Target, an ABC transporter ATPase from Pasteurellaceae: MKSLKIAVLSLVLTACVSKSPQFALPEQVNFDGQTFVKATDNQISEMQQLLYLPQSSEQNPNNWQKGILFFLDKNSQQKSLTERIALREKAFKKQTDTLANVEIVGNELRSEVVYPPTERFNDVQLEVSRGRDLACGFGQMQFSDKRSVSAKKSPNLTAYQSQVAKLAQQFAELPWQIECK

Starting binder: GMSPVEEVILEMYKAGVPVDIVDELAELSDDIEELIEVLERKEGFLNSFGANVKEFVEDLLEVVRKR

This is the structural model for those sequences.
Amino acid sequence: MKSLKIAVLSLVLTACVSKSPQFALPEQVNFDGQTFVKATDNQISEMQQLLYLPQSSEQNPNNWQKGILFFLDKNSQQKSLTERIALREKAFKKQTDTLANVEIVGNELRSEVVYPPTERFNDVQLEVSRGRDLACGFGQMQFSDKRSVSAKKSPNLTAYQSQVAKLAQQFAELPWQIECK
Amino acid sequence: GMSPVEEVILEMYKAGVPVDIVDELAELSDDIEELIEVLERKEGFLNSFGANVKEFVEDLLEVVRKR
């Protein structure tokens, strides 16, 4: 007789439906004296990539100098920050002329990268990123700064290391932009 | 210098493709080098990358799935 009363109470608990948190991005990001707004939004599987370009620019995703990029991963496979830093270290080691520094600082996976010119991109590109594990998955903010060069091959990429370090310090001051709602 | 495959991957990074997406493509393909060589021959594909990463990645997946 006492066992029947317990079974009745358990049915009420299944009626509580809660939404899984979703990624939410701002309409605008203010950084480096400019306002950045969404230009592209791409998705593959459970991953998204978005490009934000300066509002004052032509908004051309095929020809830009400065961009803020968001990478969003629902992370159903539960990759750790340790696994993500190892992946980045492996990827950048395969890049012959690329200079990269990847580390964990507090709760953030941070990178500083200097990319050489290529046939498609006649620039040296500085890249700084900050990634976090969030309630809704893994989120990464990135700032990319493409700097034109007069000679395609053999710029001294070491000369850009202090510049990317300063850019990383500046980017670290940007408030975190990726929300889970 | 860089191999043709290395340069295509570098151009993907410079266009804004995250390392995590490139790795996902490698996990979906038995031969990522063959996939990248196909992409190199499709110059128009790379030109659209900054505008639409989804179309780029969907084209790559289509090439992989035909194998």

All structures and binding outcomes here were computed, and none was measured in an assay.

## Mutant S48T

S48T was classified as about neutral for predicted affinity. Ser48, in binder helix 3, had no steady partner, and threonine only grazed target Asp41 and Asn42. The extra methyl group apparently had little to engage, and the starting design remained the incumbent.

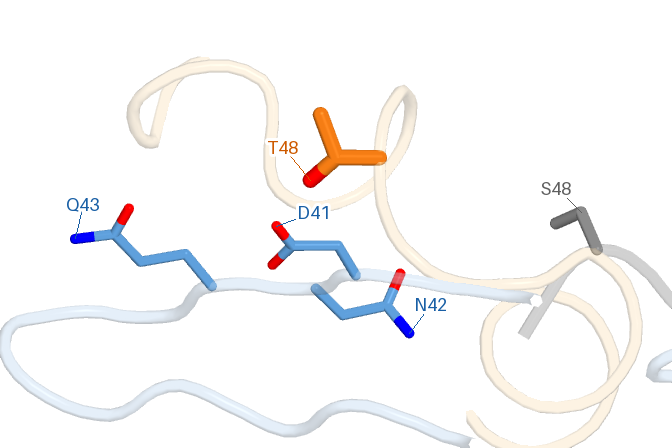
S48T beside target Asp41, Asn42 and Gln43 (blue), with the old side chain gray, the new one orange and the old binder laid onto the new pose. These views use one predicted model apiece and draw its polar contacts as dashes; the text goes by what most predictions agree on, which may be fewer bonds.

## Mutant A51K

A51K left the binder's modelled hold on the target much as it was. Alanine in binder helix 4 brushed target Pro61 and Asn62, while lysine brushed only Asn62. The added charge found no partner, and the mutation was not kept.

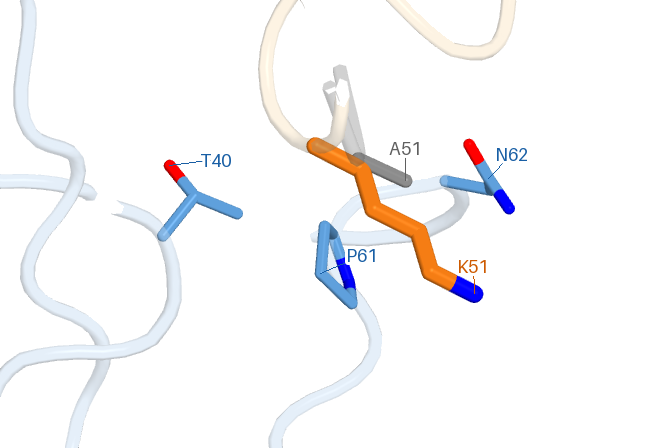
A51K with target Thr40, Pro61 and Asn62.

## Mutant K14N

K14N lowered the predicted affinity. Lys14, in binder helix 1, lay against target Tyr115, Phe121 and Gln125, hydrogen-bonded to the backbone of Pro116, Phe121 and Asp123, and formed a salt bridge with Asp123. Asparagine only skimmed target Trp64, Gln125 and Lys146, and the pose shifted. It probably lacked the reach and charge to engage that target loop.

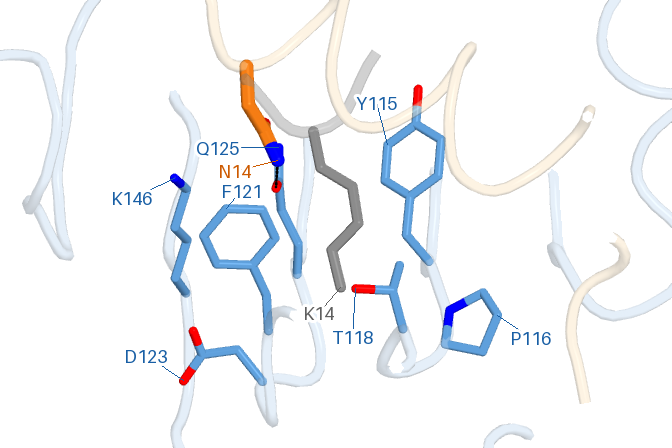
K14N with target Tyr115, Pro116, Phe121, Asp123 and Gln125.

## Mutant A15G

A15G was predicted to be nearly indistinguishable from the incumbent. Ala15, at the end of binder helix 1, rested on target Phe121, whereas glycine made only glancing contact with target Trp64. Binder Glu11 gained a salt bridge to target Arg120, so the lost packing may have been either minor or offset. Alanine stayed.

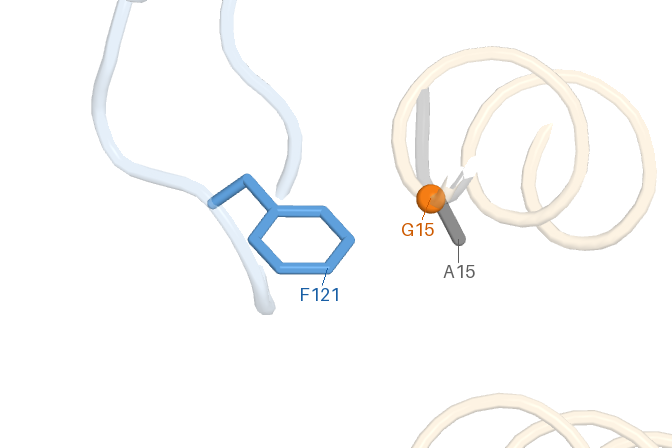
A15G with target Phe121.

## Mutant I21L

I21L gave rough parity in predicted affinity. Isoleucine in binder helix 2 met a hydrophobic patch of target Ile44, Met47 and Phe71. Leucine lost Phe71 but kept the others, suggesting that the exact branching mattered little here. The incumbent was unchanged.

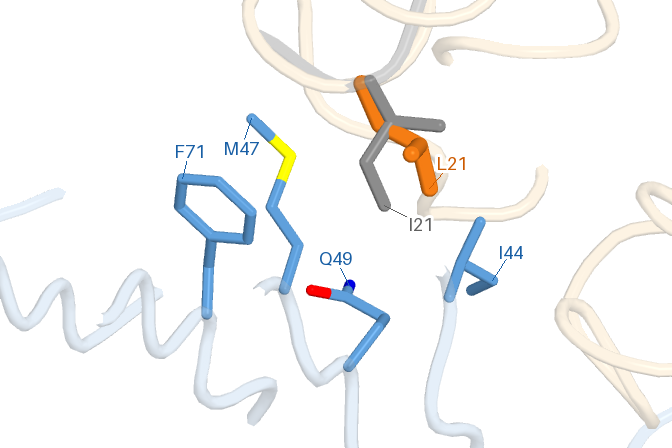
I21L with target Ile44, Met47, Gln49 and Phe71.

## Mutant L10Y

With L10Y, the modelled association deteriorated sharply. Leu10, in binder helix 1, nestled against target Tyr115, Pro116 and Thr118, but the mutant could not be placed with confidence. A bulky, rigid ring may not have fitted there, though no reliable contacts were available to show it.

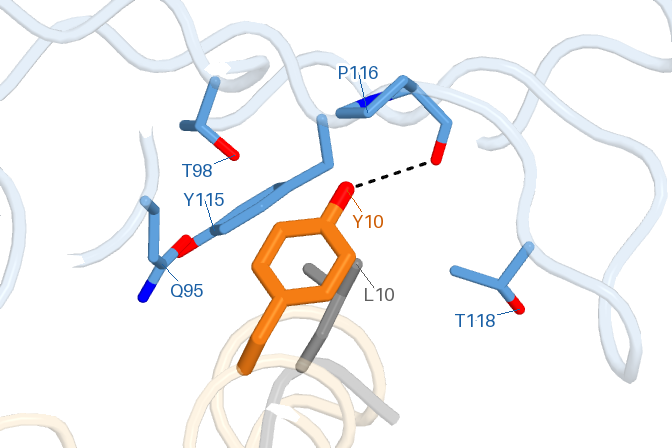
L10Y with target Gln95, Tyr115, Pro116 and Thr118.

## Mutant Y13E

Y13E was classified as reducing predicted affinity. Tyrosine in binder helix 1 leaned on target Gln95 and Tyr115. Glutamate hydrogen-bonded to both and still touched Tyr115, while binder Glu6 lost a hydrogen bond to target Thr96. The new bonds probably did not repay the loss of the ring and the cost of partly burying a charge.

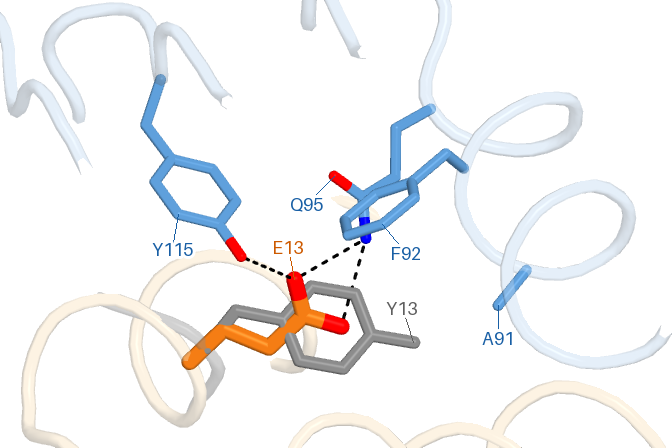
Y13E with target Phe92, Gln95 and Tyr115.

## Mutant K14S

K14S left the predicted hold far looser than the incumbent's. No dependable binding arrangement emerged. As with asparagine, the likely cause was that a short, neutral side chain could not replace the bonds from binder Lys14 to target Asp123 and the nearby loop backbone.

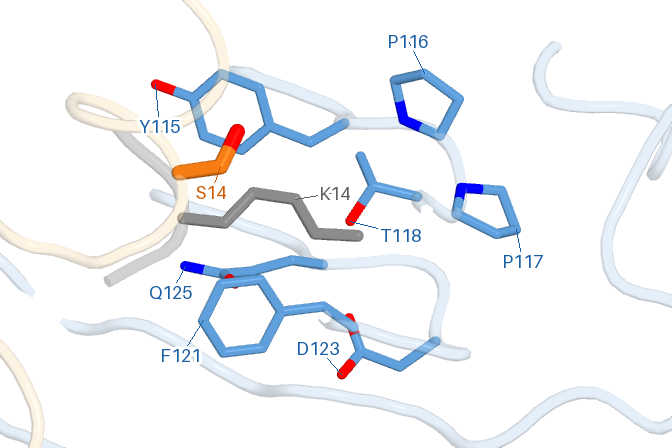
K14S laid onto the earlier design's pose, with target Tyr115, Pro116, Phe121 and Asp123.

## Mutant L10M

L10M kept the computed affinity about unchanged. Methionine preserved leucine's contacts with target Tyr115, Pro116 and Thr118 and also reached Gln95, which binder Glu6 no longer lay against. A flexible aliphatic chain seemed acceptable where tyrosine had not been, but leucine was retained.

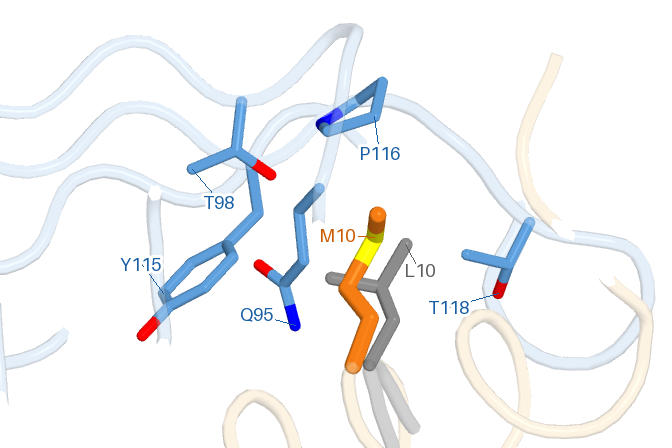
L10M with target Gln95, Tyr115, Pro116 and Thr118.

## Mutant G16W

G16W was predicted to bind far more loosely than the incumbent. Gly16, in the loop between binder helices 1 and 2, hydrogen-bonded through its backbone to target Gln49. The mutant had no trustworthy placement. Tryptophan may have crowded this close approach or disturbed a turn that needed glycine's flexibility.

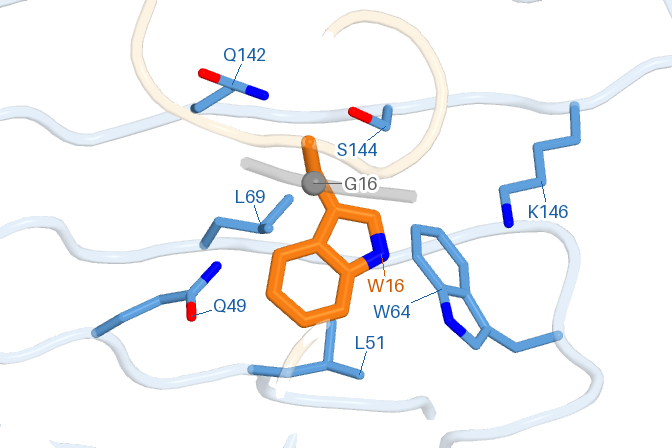
G16W with target Gln49, Trp64, Leu69 and Gln142.

## Mutant P18I

P18I gave a large loss in predicted affinity. Pro18, just before binder helix 2, sat against target Gln49 and Phe71, and with isoleucine the binder's position became uncertain. Since isoleucine is also nonpolar, proline's compact shape or its restraint on the backbone was probably what mattered.

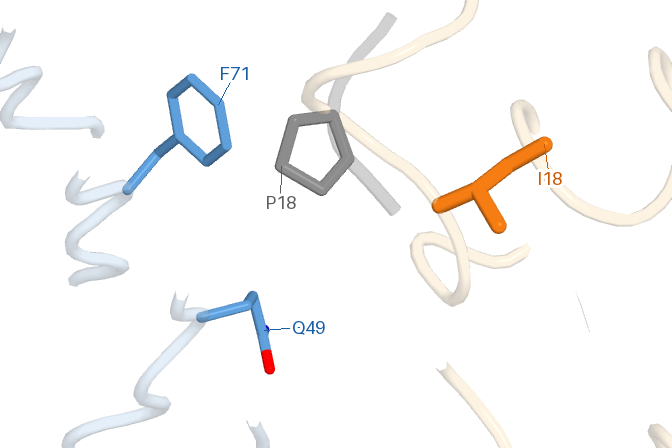
P18I laid onto the earlier design's pose, with target Gln49 and Phe71.

## Mutant V19Q

With V19Q, the modelled association improved. Valine, at the start of binder helix 2, touched target Leu87, Ala91 and Phe92. Glutamine instead lay along target Arg88 and hydrogen-bonded to Arg88 and Gln140, so its longer, amide-tipped chain apparently suited polar groups that valine could not satisfy.

Nearby, binder Pro18 gained contact with target Met47, while binder Asp20 and Ile21 left target Phe71. V19Q became the incumbent.

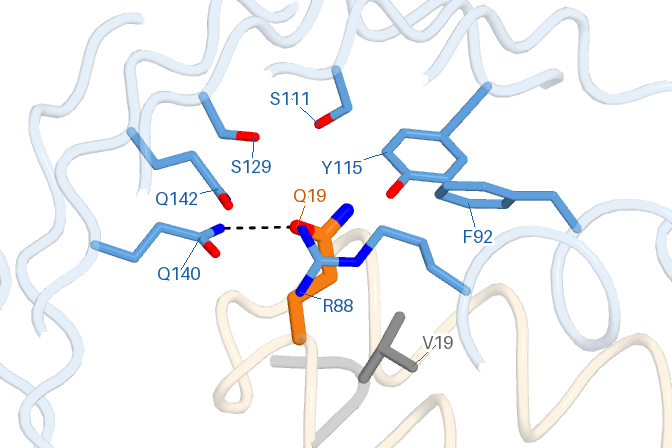
V19Q with target Arg88, Phe92 and Gln140.

## Mutant K14A

K14A, made on the V19Q incumbent, greatly lowered the predicted affinity. Alanine kept only the contact with target Phe121, losing lysine's salt bridge and hydrogen bonds. New bonds from binder Gln19 to target Glu127 and Gln142 evidently did not compensate, which again pointed to a need for lysine's length and charge.

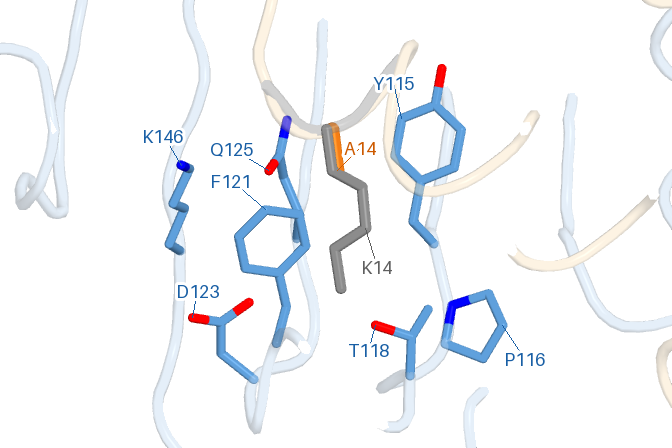
K14A with target Tyr115, Phe121, Asp123 and Gln125.

## Mutant F56M

F56M made the predicted hold tighter than the incumbent's. Phenylalanine in binder helix 4 had no lasting contact with the target, whereas methionine settled against target Arg120 and Phe121. Its flexibility may have let it reinforce the loop already held by binder Glu11 and Lys14. V19Q+F56M was carried forward.

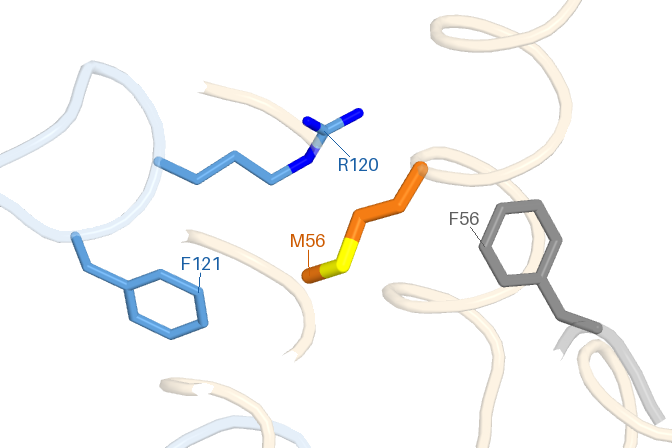
F56M with target Arg120 and Phe121, the old binder laid onto the new pose.

## Mutant E27L

E27L kept the computed affinity roughly level. Glutamate in binder helix 2 already lay against target Leu87 and Lys90, and leucine added Ala91. The extra nonpolar contact with this target helix brought no evident benefit, so glutamate stayed.

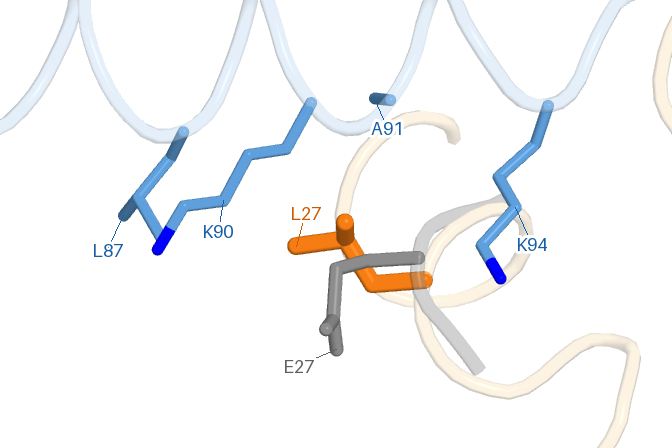
E27L with target Leu87, Lys90, Ala91 and Lys94.

## Mutant F49I

F49I was predicted to bind more tightly than the incumbent. Phenylalanine in binder helix 3 touched target Asn42 and Gln49, and isoleucine kept only Gln49, so its own contacts did not explain the gain.

However, binder Phe45 picked up target Asn42 and Gln43, and the backbone of binder Asn52 hydrogen-bonded to target Asn62. The smaller side chain may have let these neighbours settle closer. V19Q+F56M+F49I became the incumbent.

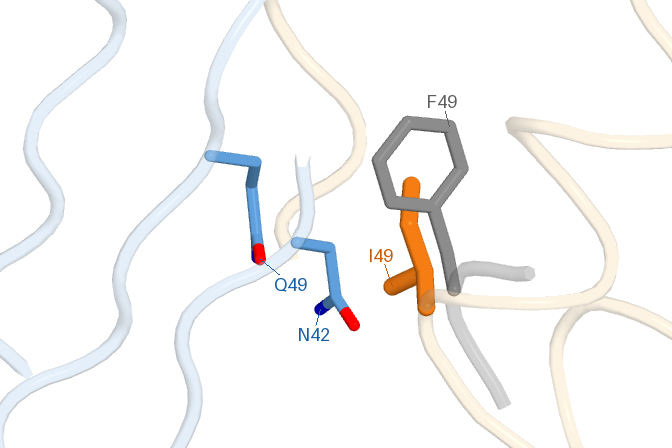
F49I with target Asn42 and Gln49.

## Mutant I49T

I49T gave a large loss in predicted affinity. Isoleucine had rested on target Gln49, but threonine scarcely reached Gln49 or Asn42, and binder Asn52 lost its contacts with target Asn62. Although branched like isoleucine, threonine was probably too small or too polar to support this region.

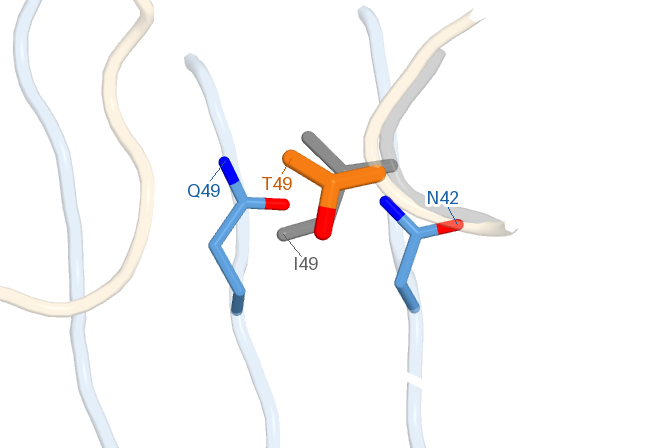
I49T with target Asn42 and Gln49.

## The final design and what the target favored

The best design was V19Q+F49I+F56M, predicted to bind far better than the start and with a confidently modelled interface.

Final binder: GMSPVEEVILEMYKAGVPQDIVDELAELSDDIEELIEVLERKEGFLNSIGANVKEMVEDLLEVVRKR

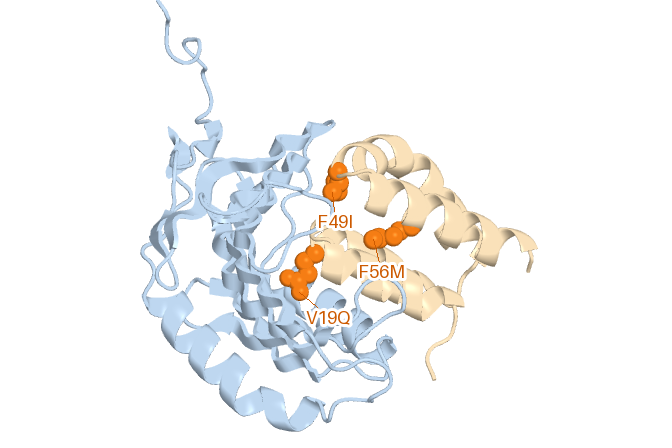
The final complex, with the target pale blue, the binder pale orange and the side chains from V19Q+F49I+F56M as orange spheres.

The predictions favored anchoring binder helix 1 on the target loop from Tyr115 to Asp123. That meant a long, positive lysine at binder position 14, leucine or methionine at 10, and tyrosine over glutamate at 13. Binder Glu6, Glu7 and Glu11 added hydrogen bonds but were never varied. In the following binder turn, the predictions favored keeping Gly16 and Pro18.

Beyond that anchor, they favored a hydrogen-bonding glutamine at binder position 19, a medium-sized hydrophobic isoleucine at 49 and a flexible methionine at 56. Binder Asp20, Asp23, Asp30 and Asp59 paired with basic target residues, and binder Phe45 covered the target strand surface around Ile44 and Met47, though none of these was tested by mutation.

The mutations tried at binder positions 15, 21, 27, 48 and 51 made little difference. The predictions argued against short neutral residues at 14, tyrosine at 10, glutamate at 13, tryptophan at 16, isoleucine at 18 and a small polar threonine at 49.